The starting design was a nanobody (VHH) set against a mostly helical face of the SWIRM domain of Candida albicans Transcriptional adapter 2.

Target: SKSTTARAPLDISHAADFELLSAEEKQLCATLRILPKPYLAIKNQLMREAVKNNGVLKKKDARQALKIDVNKASKIYEFFVHMGWCSQG

Starting nanobody: EVQLVESGGGVVQPGGSLRLSCAASGFSIRFNIMYWYRQAAGIERELIASINLLGFTRYVDSVKGRFTISRDNSENTMYLQMNSLRAEDTGLYYCATLKFSGLDVSKVWGQGTLVTVSS

Computed backbone of the complex, before any changes:
């Protein structure tokens, strides 16, 4: 994404709820320049959708459900699939 | 009303075991990440374990291999099985979850259950 190419990762280590993120999530949030609390809200929304659909979450549905930059939403979705937290179907 | 109630704390000798319960009401744990924290005297609460909506668990190094977090969605209850207990495990144990209001995130806490590991 253009923010990844043009900018250094955001230092989120002093933000509220930083301790609730895994090492991988800390890196994701720093790279996408998203603070822990907004990320946790995004994670909650996507995981709830995946659970409702028997673990399946389509990229289009993830992007439509989230009210954030579509490129960031896509990268978070790809991260979730990589982690095994949802499947593409 | 969202509410968490811990139970199962007590006095146990080093090397012993305890199983803590966290009964939830006012929401379904099926759709929420659940946490265990502990607090020793004079220290801030420490996150020790979590279990997400899909059953993936995380543990801090000091409890890995000794503690097991689990949940029973049908009973709306989370558990912490604590084995091979040590004196440093003594403290007040809290369960917690996150409450979301848009992008606003806050923690919801139980009142805690006391675990004392002492010879």
């Amino acid at each position: 994404s253009k923010s990844t190419t043009a900018r250094a990762p955001l230092d989120i280590s002093h933000a509220a709820d930083f301790e609730l993120l895994s090492a991988e999530e800390k890196q994701l949030c720093a790279t996408l320049r998203i603070l822990p609390k907004p990320y946790l809200a995004i994670k909650n929304q996507l995981m709830r959708e995946a659970v409702k659909n028997n673990g399946v979450l389509k990229k289009k549905d993830a992007r439509q459900a989230l009210k954030i930059d579509v490129n960031k939403a896509s990268k978070i979705y790809e991260f979730f699939v990589h982690m095994g937290w949802c499947s593409q179907g | 009303e969202v509410q968490l109630v811990e139970s199962g704390g007590g006095v146990v000798q080093p090397g012993g075991s305890l199983r803590l319960s966290c009964a939830a009401s006012g929401f379904s744990i099926r759709f929420n990440i659940m946490y265990w924290y502990r607090q020793a005297a004079g220290i801030e609460r420490e996150l020790i374990a979590s279990i997400n909506l899909l059953g993936f668990t995380r543990y801090v190094d000091s409890v890995k291999g000794r503690f097991t977090i689990s949940r029973d969605n049908s009973e709306n209850t989370m558990y912490l099985q604590m084995n091979s207990l040590r004196a440093e495990d003594t403290g007040l144990y809290y369960c917690a979850t996150l409450k979301f209001s848009g992008l606003d995130v806050s923690k919801v806490w139980g009142q805690g259950t006391l675990v004392t590991v002492s010879s």

Numbering runs sequentially along each chain, without an antibody scheme. The binder's R30, F31 and much of CDR2 covered target M47, R48, V51 and W85. Binder Y35, L47 and L98 surrounded target L20, while CDR3 lay across target K37, L40, A41 and N44, and its K107 formed salt bridges to target D17 and E19. All structures and outcomes here are model predictions, so experiments could tell a different story. Each round made one or more swaps in the template, meaning the best design up to that point.

Round 1 tried F100H in CDR3, where the phenylalanine rested on target L40, A41 and N44. The variant scored below the template. Histidine held only N44, and its more polar ring probably suited this largely nonpolar patch less well.

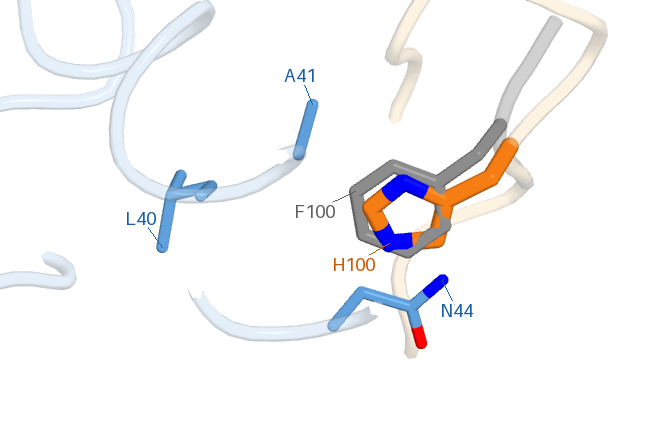
F100H beside target L40, A41 and N44, with the old side chain gray, the new one orange and target residues blue. In every panel, a dashed line is a polar contact in that particular model; some don't hold up in repeat predictions, and the text doesn't count them.

Next, N52Y replaced a CDR2 asparagine that touched target M47. Computed binding stayed about level, and the swap was not kept. Tyrosine retained M47, reached target W85 and hydrogen-bonded to target K43, but binder L54 lost M47 and W85, so gains and losses may have cancelled.

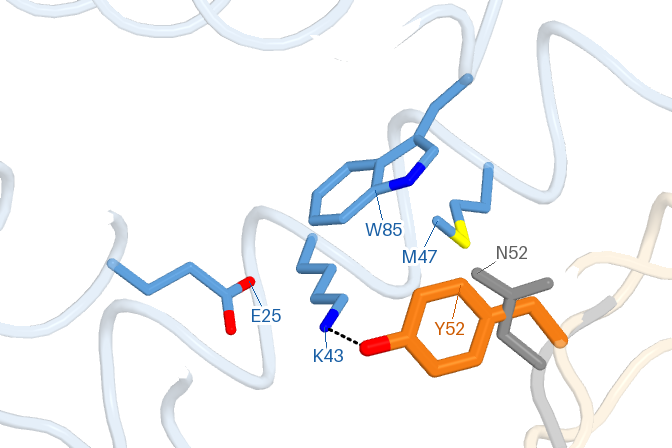
N52Y with target E25, K43, M47 and W85.

F100I put a branched aliphatic side chain in place of the ring on target L40, A41 and N44. It was predicted to be tolerated, though it was not adopted. Isoleucine kept A41 and N44 but let go of L40, suggesting that losing L40 alone did not explain the histidine result.

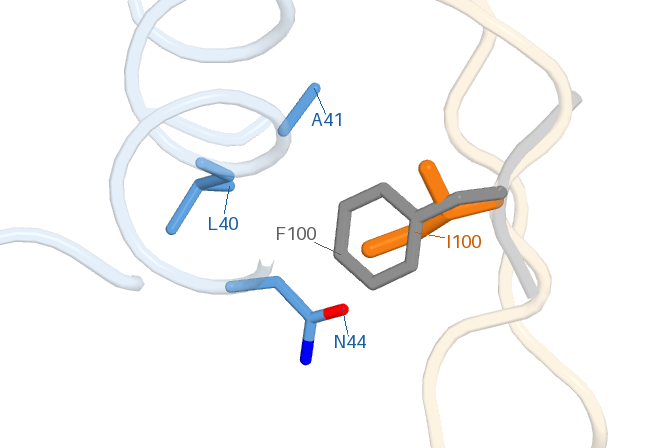
F100I with target L40, A41 and N44.

In round 4, Y35D changed the CDR1 tyrosine lying against target L20. Computed binding went down sharply. The nanobody could no longer be placed reliably, so there were no new contacts to interpret. Plausibly, a short, charged side chain could not provide the cover that leucine needed.

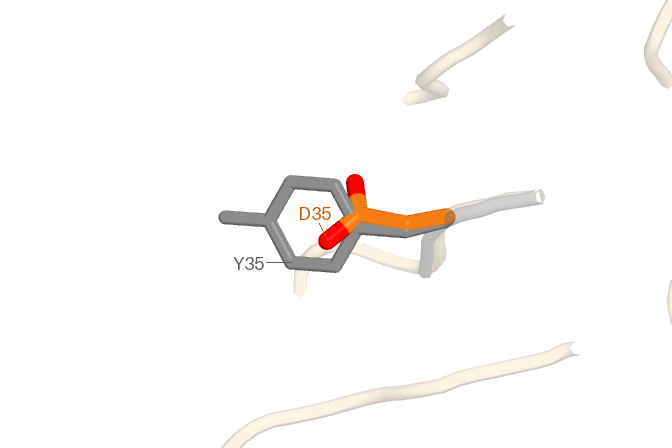
Y35D, with the old binder laid onto the new pose and no target residue near enough to draw.

V105S altered a CDR3 valine that leaned on target K37 and made a backbone hydrogen bond to it. The modelled interface improved, and this became the template. Serine kept the bond without the packing, and binder L103 gained contact with target P38. A small polar residue may have been more comfortable beside the lysine, or may have let the loop settle differently.

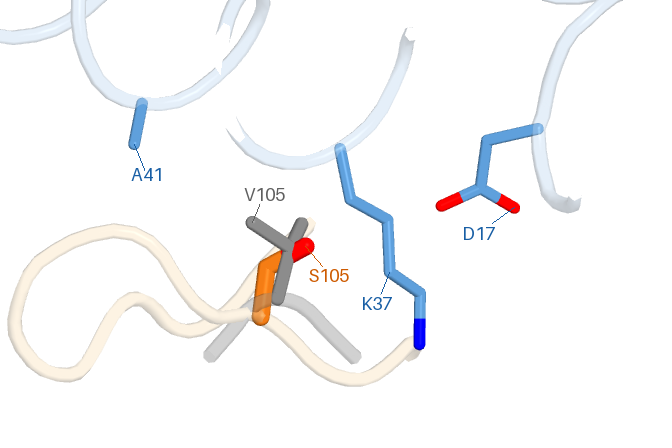
V105S with target D17, K37 and A41.

With S105 in place, round 6 repeated F100I at the contact with target L40, A41 and N44. The score was about even, and F100 stayed. Isoleucine again missed L40, while binder N32 gained a hydrogen bond to target R48 and binder I33 met target N44 and M47, perhaps in compensation.

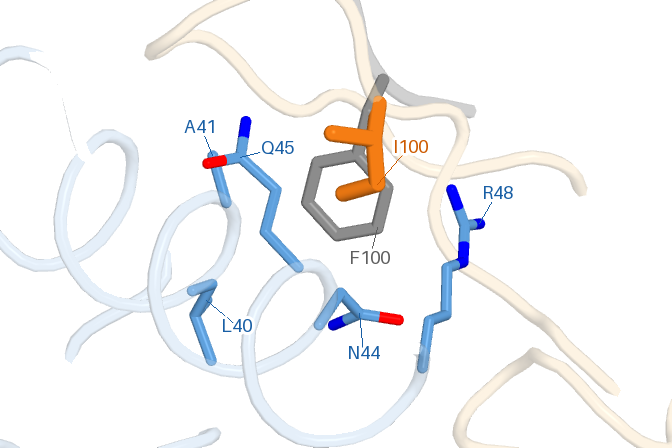
F100I with target L40, A41, N44, Q45 and R48.

Round 7 combined L53I and F100V. In CDR2, L53 had touched target M47, R48 and V51, while F100 occupied its usual patch. The pair was predicted to be neutral and was set aside. I53 traded R48 for target N44, and V100 held target A41 and N44. Both sites stayed nonpolar, which probably helped, though their separate effects were not resolved.

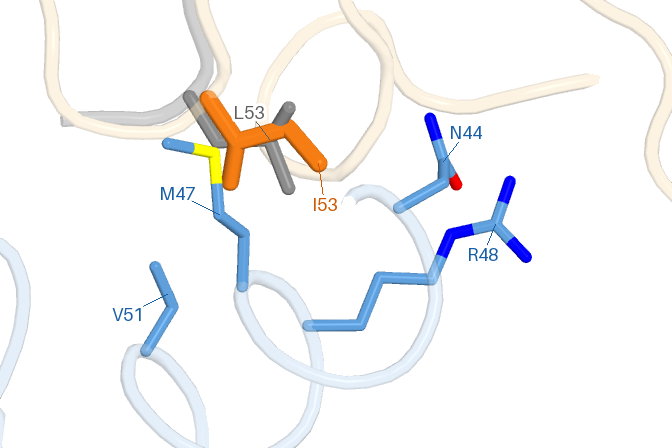
L53I with target N44, M47, R48 and V51.

D104W exchanged a CDR3 aspartate that only grazed target K37. The result was inferior by the score. Tryptophan found no lasting partner, and binder L103 came off target P38. A bulky hydrophobic group left idle, in place of a negative charge near a lysine, was a likely cause.

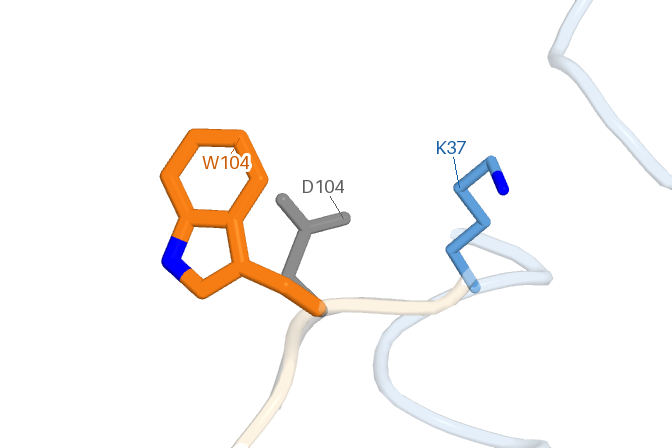
D104W with target K37.

Round 9 paired F31Y with F100V. F31 in CDR1 lay on target R48 and V51, with a backbone hydrogen bond to R48, and F100 covered target L40, A41 and N44. Computed binding hardly moved, leaving the template unchanged. Y31 reproduced the old contacts, its hydroxyl apparently adding little, and V100 again kept A41 and N44.

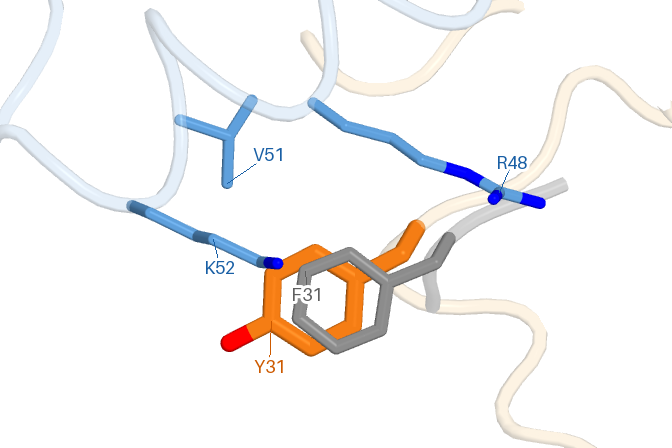
F31Y with target R48, V51 and K52.

Y35W and R58Y then went in together. Y35 sat on target L20, while R58 in CDR2 hydrogen-bonded to the backbone of target E19 and L20 and touched S22. This variant scored far below the template. W35 still reached L20, but Y58 had no stable contact, and binder L47 and L98 both lost L20. Crowding by the larger ring and loss of the arginine's bonds could each have contributed.

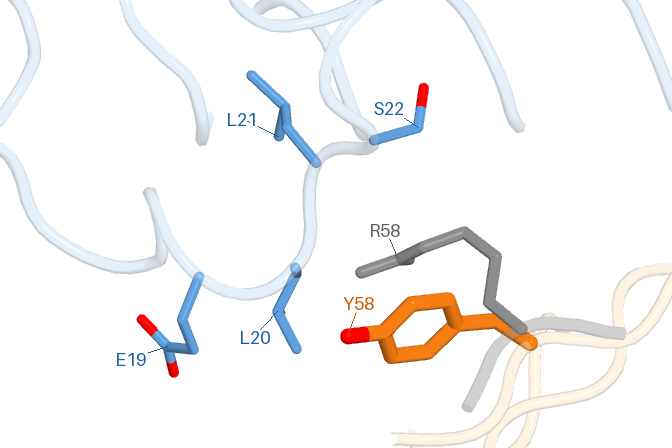
R58Y with target E19, L20, L21 and S22.

Round 11 made Y35R alone, again at the contact with target L20. The modelled interface deteriorated badly. Arginine still touched L20, but binder L47 lost that leucine and binder L98 lost target L40. Merely reaching L20 seemed insufficient: a flexible, charged chain was probably a poor substitute for a flat ring in this cluster.

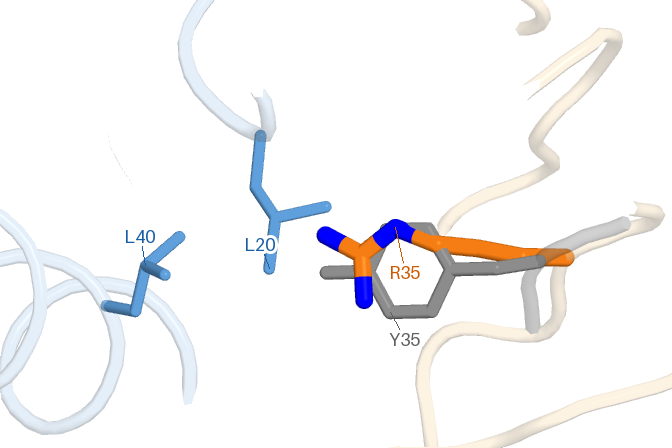
Y35R with target L20 and L40.

L53V and F56M were both CDR2 swaps, at the leucine on target M47, R48 and V51 and the phenylalanine on target W85. Together they were predicted to be very damaging. V53 no longer reached R48, while M56 remained on W85. Shorter reach at 53 or loss of the ring at 56 might have mattered, but the modest contact changes did not explain so large a drop.

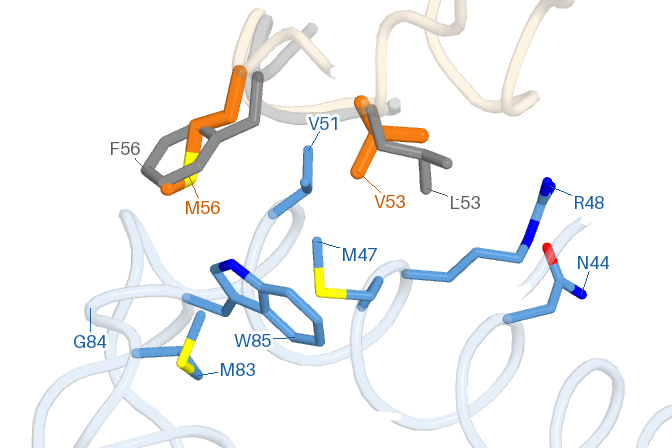
L53V and F56M with target N44, M47, R48, V51, M83, G84 and W85.

Round 13 joined F56H, at the ring against target W85, with S106T, at a CDR3 serine that had no consistent target contact. The pair scored slightly above the template and was carried forward. H56 stayed on W85, T106 remained unengaged, and binder R58 gained a hydrogen bond to the backbone of target L21. That bond may have helped, but neither swap could be credited alone.

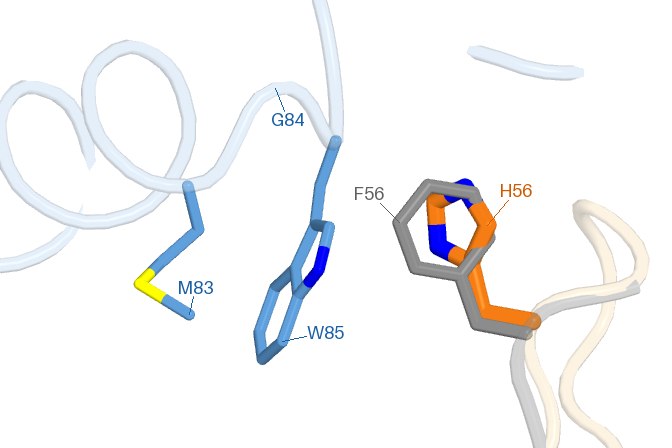
F56H with target M83, G84 and W85.

On this template, F100I once more replaced the ring over target L40, A41 and N44. It made no real difference to the score and was not retained. Isoleucine held A41 and N44, while binder L103 shifted from target P38 to I42 and I68, suggesting that the loop could adjust around a smaller hydrophobe.

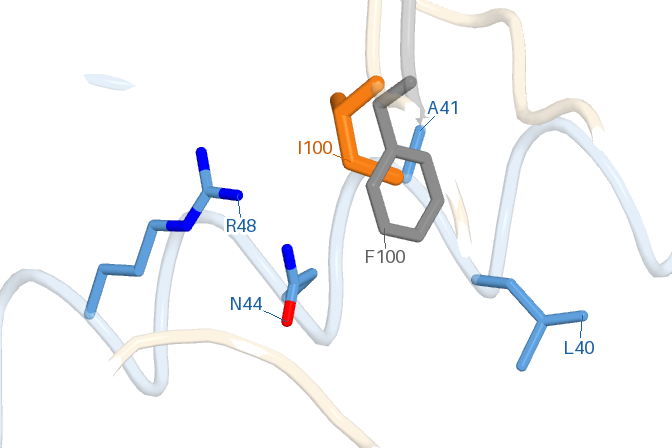
F100I with target L40, A41, N44 and R48.

R58L removed the arginine that bonded to the backbone of target L20 and L21 and rested against S22. Computed binding went down. Leucine only brushed target E19, L20 and L21, and the hydrogen bond from binder Y37 to E19 also disappeared. The likely problem was that a leucine side chain cannot donate hydrogen bonds to backbone carbonyls.

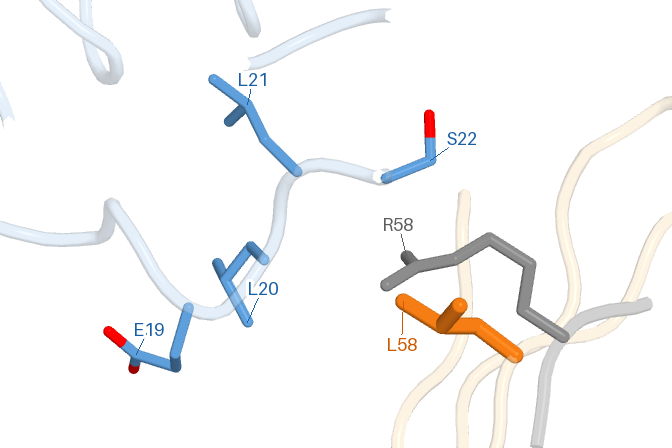
R58L with target E19, L20, L21 and S22.

Round 16 tested F31L, where the phenylalanine now touched target R48, V51 and K52. The variant scored on a par with the template, which stayed. Leucine gave up that packing but preserved the backbone hydrogen bond to R48, and binder N32 added its own bond there. The ring therefore appeared dispensable.

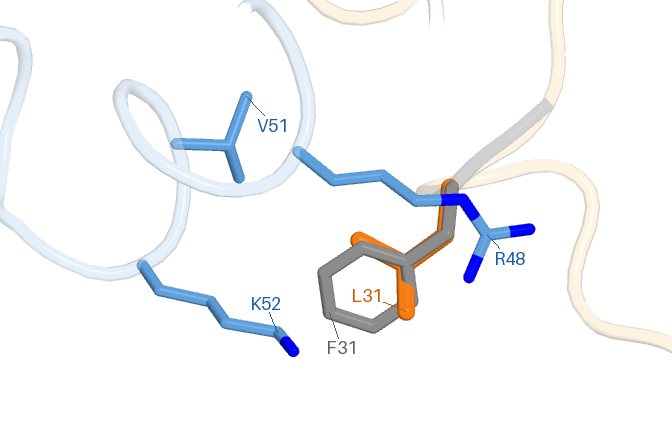
F31L with target R48, V51 and K52.

D104E lengthened an aspartate that, in this template, formed a salt bridge with target K37. The swap was predicted to be tolerated, without being taken up. Glutamate made no persistent contact, so that salt bridge probably contributed little.

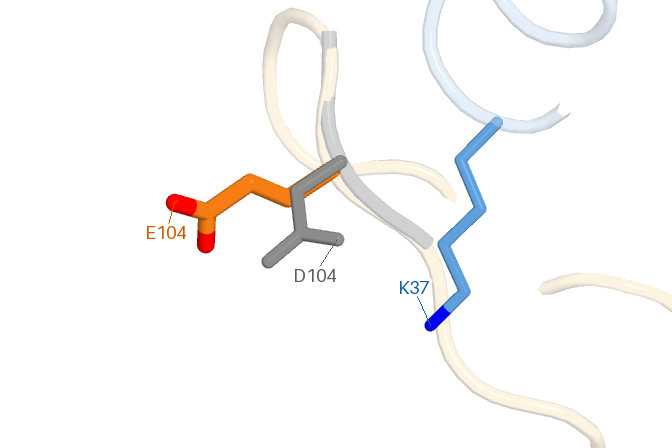
D104E with target K37.

L54Y changed a CDR2 leucine lying against target W85. It proved inferior by the score. Tyrosine touched target M47, V51 and W85 and hydrogen-bonded to the W85 backbone, yet binder H56 lost W85 and binder R58 lost its bond to target L21. The larger residue may have made its contacts at its neighbours' expense.

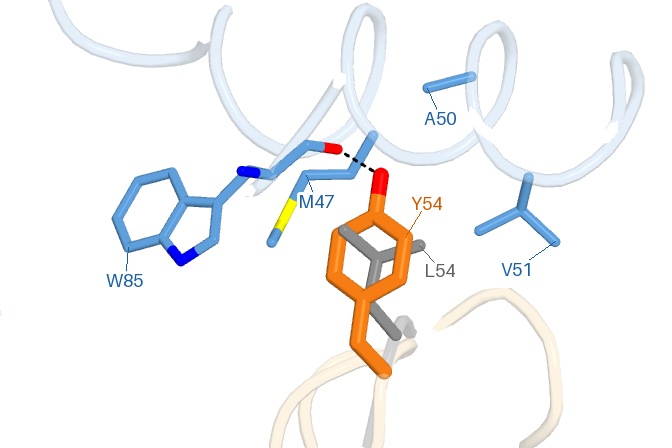
L54Y with target M47, A50, V51 and W85.

Round 19 made N52L at the asparagine touching target M47. Computed binding went up, and the swap was kept. Leucine settled against target K43 and W85, binder L54 moved from W85 to M47, and binder H56 and N32 gained hydrogen bonds to the target's G84 backbone and R48, respectively. Since tyrosine had also reached K43 and W85 without benefit, albeit in an earlier template, a compact hydrophobe may simply have fitted better among its neighbours.

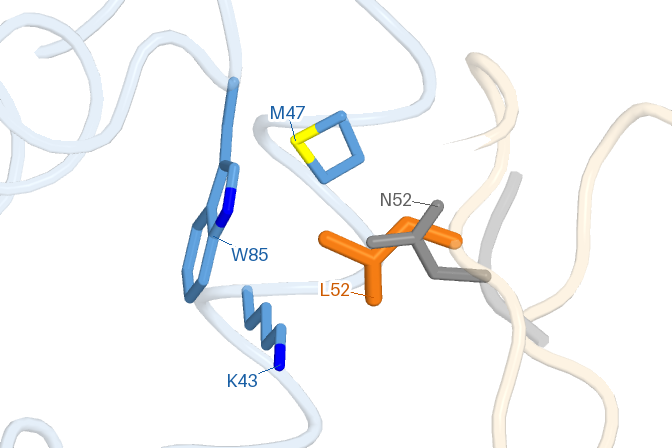
N52L with target K43, M47 and W85.

The best design overall carried N52L, F56H, V105S and S106T. It scored far above the start, and its interface was predicted with confidence.

Final nanobody: EVQLVESGGGVVQPGGSLRLSCAASGFSIRFNIMYWYRQAAGIERELIASILLLGHTRYVDSVKGRFTISRDNSENTMYLQMNSLRAEDTGLYYCATLKFSGLDSTKVWGQGTLVTVSS

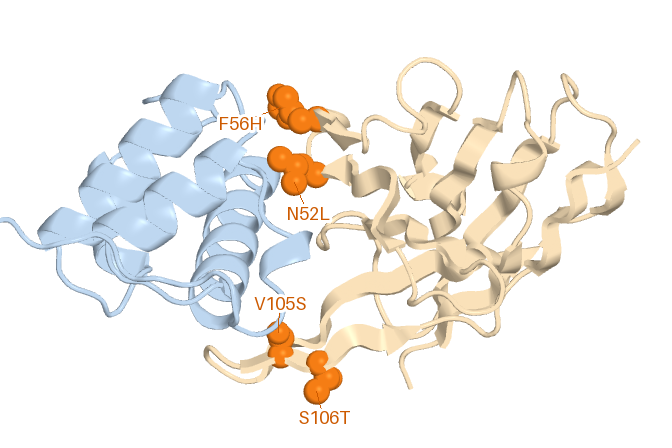
The whole final complex, with the target pale blue, the binder pale orange and side chains that differ from the start as orange spheres.

Taken together, the predictions favored a binder that held the target around both L20 and the M47, V51 and W85 patch. At L20 that meant tyrosine at binder position 35, flanked by L47 and L98, with arginine at 58 bonding to the target backbone. At the other patch it meant medium-sized aliphatic residues at binder 52, 53 and 54, all leucines in the best design, and a ring at 56 against W85. In CDR3 they favored serine over valine at 105 and a nonpolar residue, not necessarily aromatic, at 100. Position 31 accepted different side chains while keeping its backbone bond. The salt bridges from binder K107 persisted, but were never tested by a swap.

The predictions argued against charge at binder position 35, leucine at 58, histidine at 100 and bulky aromatics at 54 or 104, as well as Y35W with R58Y and L53V with F56M. On this target they preferred side chains that fitted alongside their neighbours to those that merely added contacts of their own.